Tuning a Minibinder Against a DUF732 Protein

The starting design is a helical minibinder of 85 residues that rests mainly its third and fourth helices against a DUF732 domain-containing protein from Synechococcales. All structures are models, and every statement about binding is a prediction drawn from them rather than a measurement.

Target sequence: MRNVLIGLALFGLQTSAVSASSELLKDVKRNPQQAKGMCSDFKTFNENGESAYSKQSIDSIAKSRNLNHDDAEILVTYVVGMHCPNVR

Starting design: MSLEEKLKAKKIFEKKGLEAIEKAKSHKEFVDMLIDIVNSLDIPDELKAEIKHFLNLLKRSNPGPDLKRHGKKIILVVSAMIMMN

Structure prediction before any mutation:
Amino acid sequence: MRNVLIGLALFGLQTSAVSASSELLKDVKRNPQQAKGMCSDFKTFNENGESAYSKQSIDSIAKSRNLNHDDAEILVTYVVGMHCPNVR
Amino acid sequence: MSLEEKLKAKKIFEKKGLEAIEKAKSHKEFVDMLIDIVNSLDIPDELKAEIKHFLNLLKRSNPGPDLKRHGKKIILVVSAMIMMN
């Protein structure tokens, strides 16, 4: 399957997921104190030898914020990239 | 930006980003390729700056051994940032 077909399959799901993810990320952008709290949690994971992107970290965020796994991963990736220097 | 402009920019970024995943030999190189793609997009300079801020901070992170999986999540986050406006 060429890159276009992969993009089309992901595009259908991504269009719906990206719209929901856009609203999720807007909420964090409007209230950056959420991000500071998440960065502290990620640093605690790092101190225990675990990545912010680990299953345990993602599961923790998904549970605490009532998100599915994909949305939790997007949120973690955004927060680390926007707010969390030196988090792994 | 209109919805049509956002969708056009998102589609271009996703296509080029997926190509960059296959070409990049490291996380840092991949992120640099994404920054170049963002600079080429027909989007406002303020949005370019916000996305590049995200990418520059993320360039310093270590995503672990699954670079392609993590790279796809980075692409999805940037796509969401384009649509946020």

On binder helix 3, F54 lies against target T77, Y78, G81 and M82, while E50 forms a salt bridge with target K29. On helix 4, V77 meets target I74, T77 and Y78, and M84 covers target S22, L25 and K26. Binder R69 and K73 both pair with target E73, and K73 also reaches target D70. Each mutant is compared with the baseline, the best design so far. Residues belong to the binder unless marked as the target's.

The first mutant, E14L+L76S, is expected to bind about as well as the starting design, which remains the baseline. Position 14 gives up only a glancing contact with target Q14. Serine at 76 still touches target I74, suggesting that this contact does not require a large side chain.

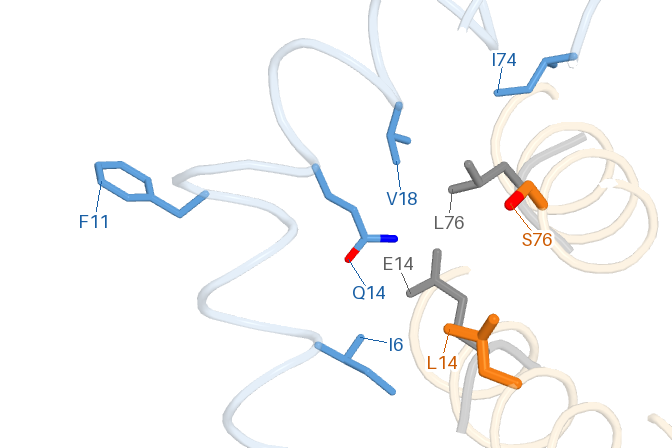
E14L+L76S near target Q14, V18 and I74, with old side chains gray, new ones orange and target residues blue. In every panel, a dashed line is a polar contact in that particular model; the discussion ignores those that don't recur across predictions.

K73I+L76T is expected to be a stronger binder and becomes the baseline. Isoleucine at 73 trades the lysine's salt bridges for packing across target E73, I74 and T77, while threonine at 76 stays against target I74. Elsewhere, H53 gains a hydrogen bond to the backbone of target M82, and H70 gains one to target T77. Neither mutation can be credited alone.

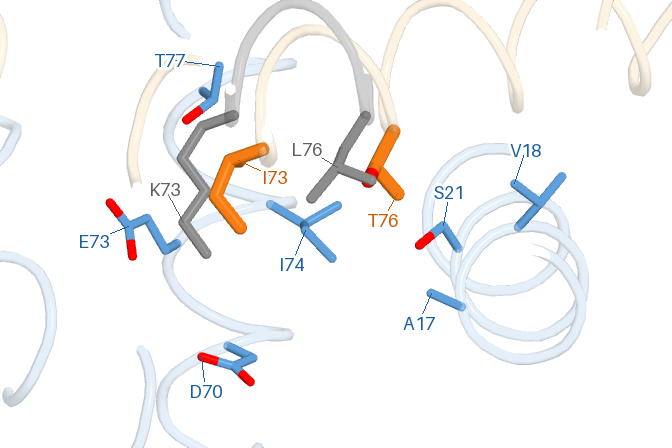
K73I+L76T beside target D70, E73, I74 and T77.

With T76E+V77S, a far weaker binder is expected. Glutamate at 76 only grazes the target, and serine at 77 keeps target Y78 but loses target I74 and T77. Placing polar groups where valine supplied hydrophobic packing probably loosens the center of the interface.

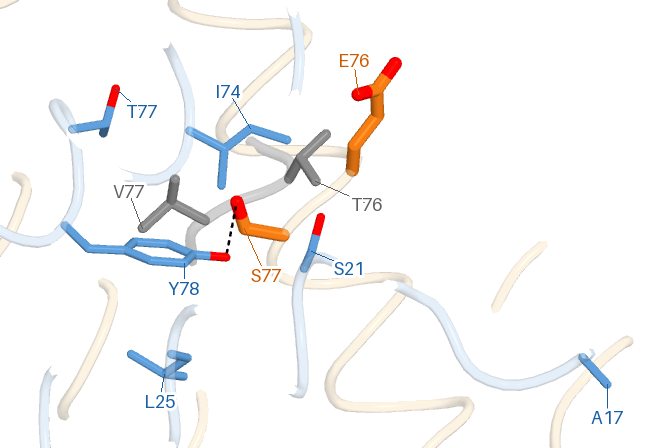
T76E+V77S facing target S21, I74, T77 and Y78.

K10Y+F54Y is expected to be a weaker binder. Position 10 touches target V18 either way. Tyrosine at 54 replaces packing against target T77 with a hydrogen bond to its backbone, while H53, L58 and N62 lose contacts. The added hydroxyl may fit poorly in this snug site, though K10Y could contribute.

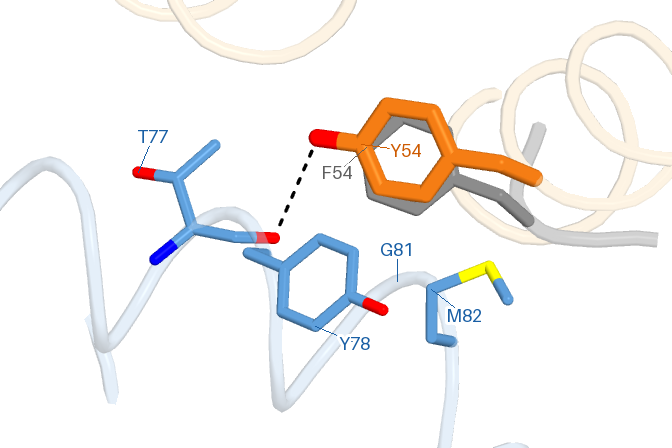
F54Y among target T77, Y78, G81 and M82.

N62W+T76M leaves predicted binding essentially unchanged. Tryptophan in the loop only brushes target Y53 and R88, whereas asparagine rested against the latter. Methionine at 76 meets target I74 as leucine, serine and threonine do, so this position appears tolerant of uncharged residues.

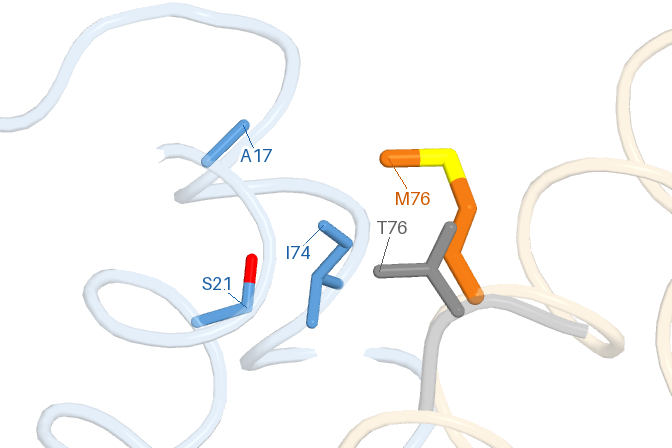
T76M next to target A17, S21 and I74.

L57G+G64P is expected to be a stronger binder, and both mutations are carried forward. Glycine gives up most of the leucine's contact with target G81, M82 and P85, while proline settles against target Y53, which G64 scarcely reached. Proline may also stiffen the loop. The contacts do not explain why losing the leucine is tolerated.

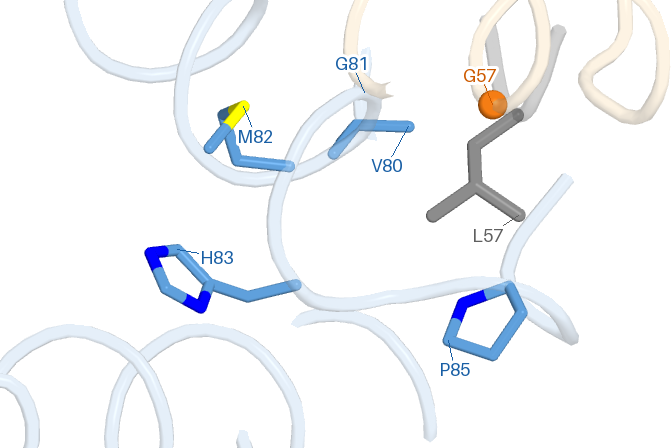
L57G opposite target G81, M82 and P85.

For K72E+I73L, the prediction is level with the baseline. Position 72 makes no lasting contact with either charge. Leucine at 73 keeps target E73 but loses target I74 and T77, which suggests that the isoleucine's extra packing is dispensable.

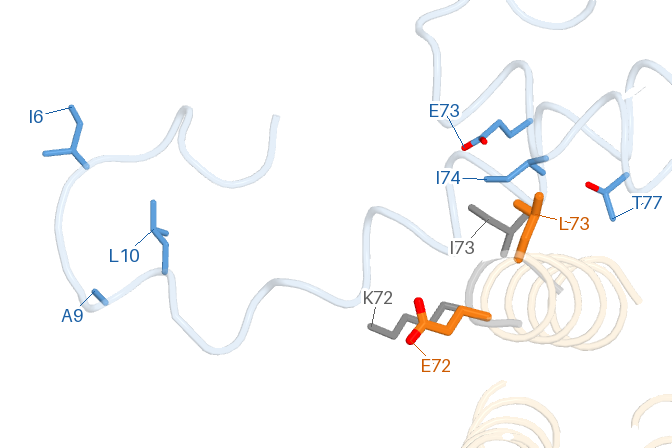
K72E+I73L with target E73, I74 and T77.

L58E+N62L is expected to be neither a stronger nor a weaker binder. Glutamate at 58 stays against target T77, leaves target G81 and gains a hydrogen bond to target Y53, changes that may cancel. Leucine at 62 simply takes over the contact with target R88.

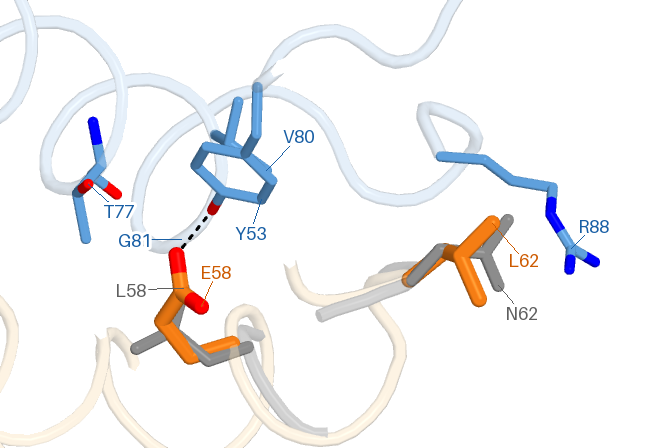
L58E+N62L near target Y53, T77, G81 and R88.

L58K+I73K is expected to be a stronger binder and is adopted as the baseline. Lysine at 58 preserves the leucine's packing against target T77 and G81 and adds a hydrogen bond to target Y53, a double role suited to a long carbon chain with a polar tip. Restoring K73 recovers the salt bridges to target D70 and E73. Either mutation or both may supply the gain.

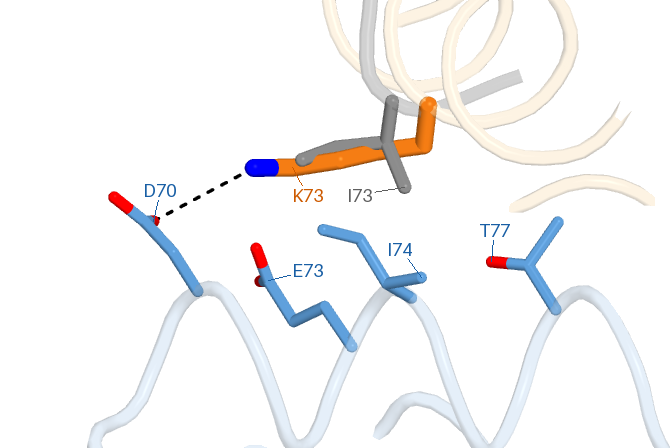
I73K alongside target D70, E73, I74 and T77.

R60W+P64Y yields what is expected to be a weaker binder. Arginine at 60 lay against target P85, but tryptophan finds no stable partner, and neighboring S61 loses target P85 too. Tyrosine at 64 still meets target Y53, so the cost may come from the lost packing, a more flexible loop, or both.

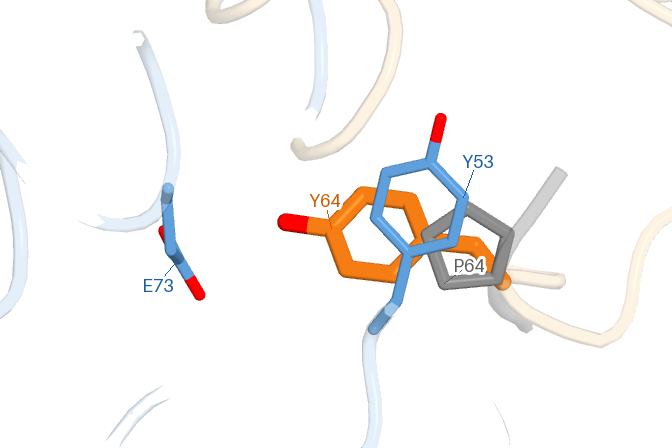
P64Y with target Y53 and E73.

R69E+H70N is expected to be a weaker binder. Reversing the charge at 69 removes the salt bridge to target E73 and puts an acid near an acidic patch. Asparagine at 70 loses the histidine's contacts with target Y53 and T77, and K73 no longer pairs with target D70.

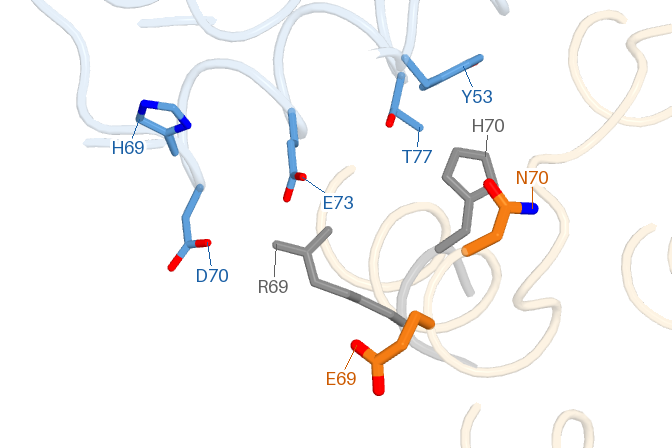
R69E+H70N facing target Y53, D70, E73 and T77.

From F54S+H70F, a far weaker binder is expected. Serine at 54 retains only target M82, leaving the surface that the ring covered on target T77, Y78 and G81. Phenylalanine at 70 keeps target Y53 but loses target T77. The missing ring at 54 is the likelier cause, although it is not tested alone.

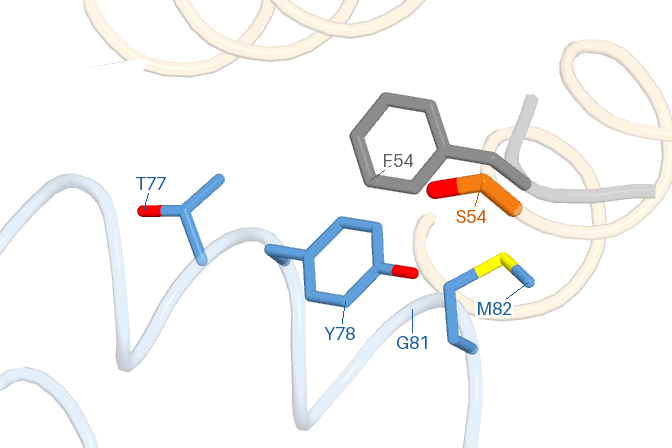
F54S beside target T77, Y78, G81 and M82.

The mutant K58S+N62L is expected to be a weaker binder. Serine seems too short to reach target Y53 or T77, and it only skims target G81. Leucine at 62 rests against target R88, as it does in the neutral L58E+N62L mutant, so suspicion falls mainly on position 58.

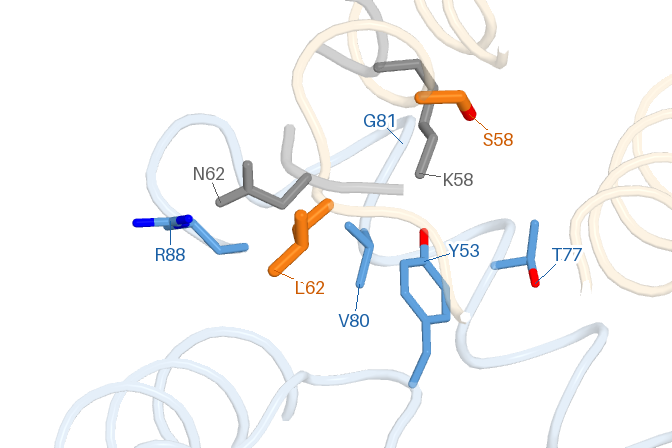
K58S+N62L among target Y53, T77, G81 and R88.

H70Y+A80M is predicted to weaken binding. Tyrosine at 70 adds a hydrogen bond to target Y53 but loses target T77, and methionine at 80 shifts contact from target S21 to target L25 and I74. The contacts offer no clear cause, though the larger side chains may disturb how helix 4 sits.

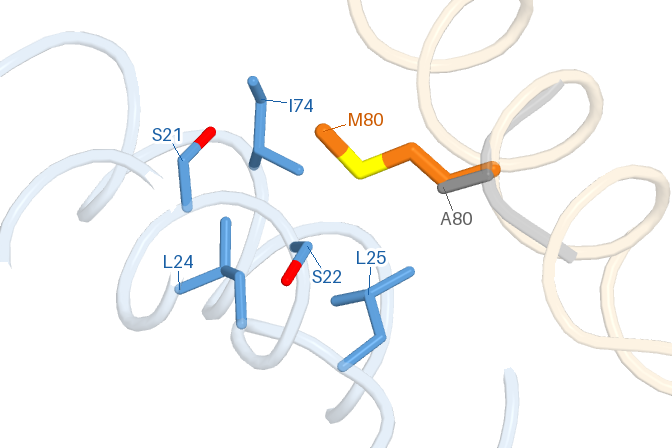
A80M near target S21, L25 and I74.

L3E+H53R is expected to bind much like the baseline. Position 3 has no persistent contact before or after. Arginine at 53 reproduces both the histidine's packing against target M82 and its hydrogen bond to that residue's backbone.

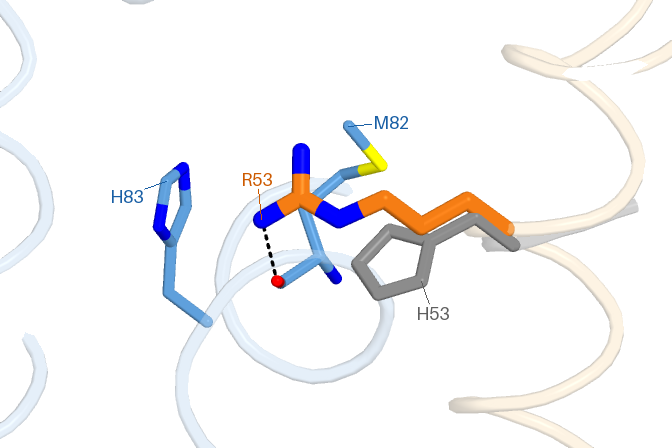
H53R next to target M82 and H83.

K58Q+M84W makes little difference to predicted binding. Glutamine keeps the hydrogen bond to target Y53 and adds one to the backbone of target T77. Tryptophan at 84 extends to target K29 and Y78, but M81 loses its own contact with target Y78, so some of the new packing may merely replace the old.

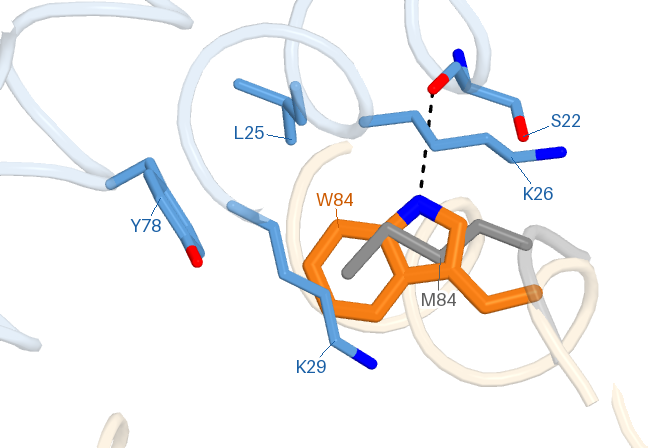
M84W with target S22, L25, K26, K29 and Y78.

V77L+A80L is expected to be a far weaker binder. Both leucines keep their predecessors' contacts and also reach target L25, while M81 loses target Y78. The extra bulk may wedge helix 4 away from its preferred position, an inference consistent with the mutant containing A80M.

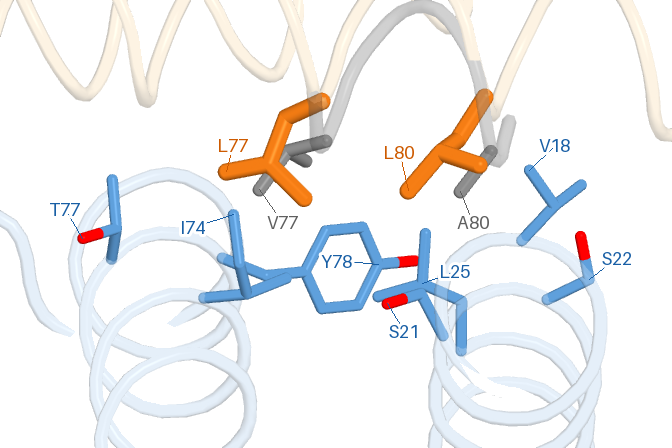
V77L+A80L opposite target S21, L25, I74, T77 and Y78.

The best design overall is the baseline established by L58K+I73K. It differs from the start by L57G+L58K+G64P+L76T, with position 73 back at lysine. Its interface is modeled with confidence, and it is expected to be a far stronger binder than the starting design.

Final design: MSLEEKLKAKKIFEKKGLEAIEKAKSHKEFVDMLIDIVNSLDIPDELKAEIKHFLNGKKRSNPPPDLKRHGKKIITVVSAMIMMN

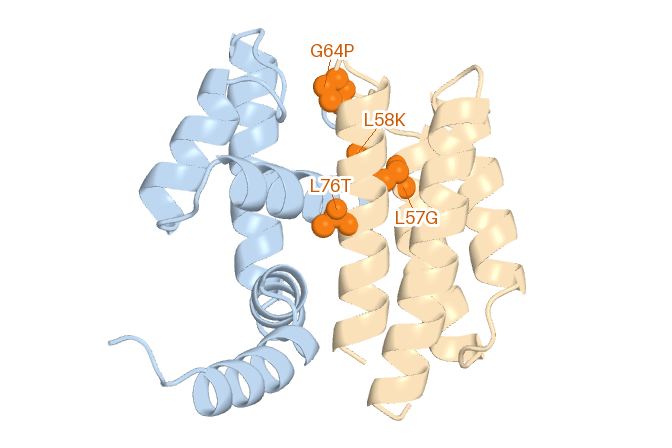
The final complex, with the target pale blue, the binder pale orange and side chains that differ from the start as orange spheres.

The predictions favor a closely fitted hydrophobic center: phenylalanine at 54 over target T77, Y78, G81 and M82, valine at 77 against target I74, T77 and Y78, and a small alanine at 80. Beside it, they favor a long side chain at 58, such as lysine, that can both pack and hydrogen bond to target Y53. P64 and H70 also meet that tyrosine, and R60 rests on target P85. R69 and K73 complement the acidic patch at target D70 and E73, although position 73 also accepts isoleucine or leucine. Position 76 takes various uncharged residues, and 53, 62 and 84 tolerate the replacements tried.

Because the mutations come in pairs, individual warnings remain inferences. The predictions argue most strongly against small polar residues at 54 or 77 and against added bulk at 77 and 80. They also discourage tyrosine at 54, a short side chain at 58, an acid at 69 or 76, large aromatics at 60 and 64, and replacement of the histidine at 70.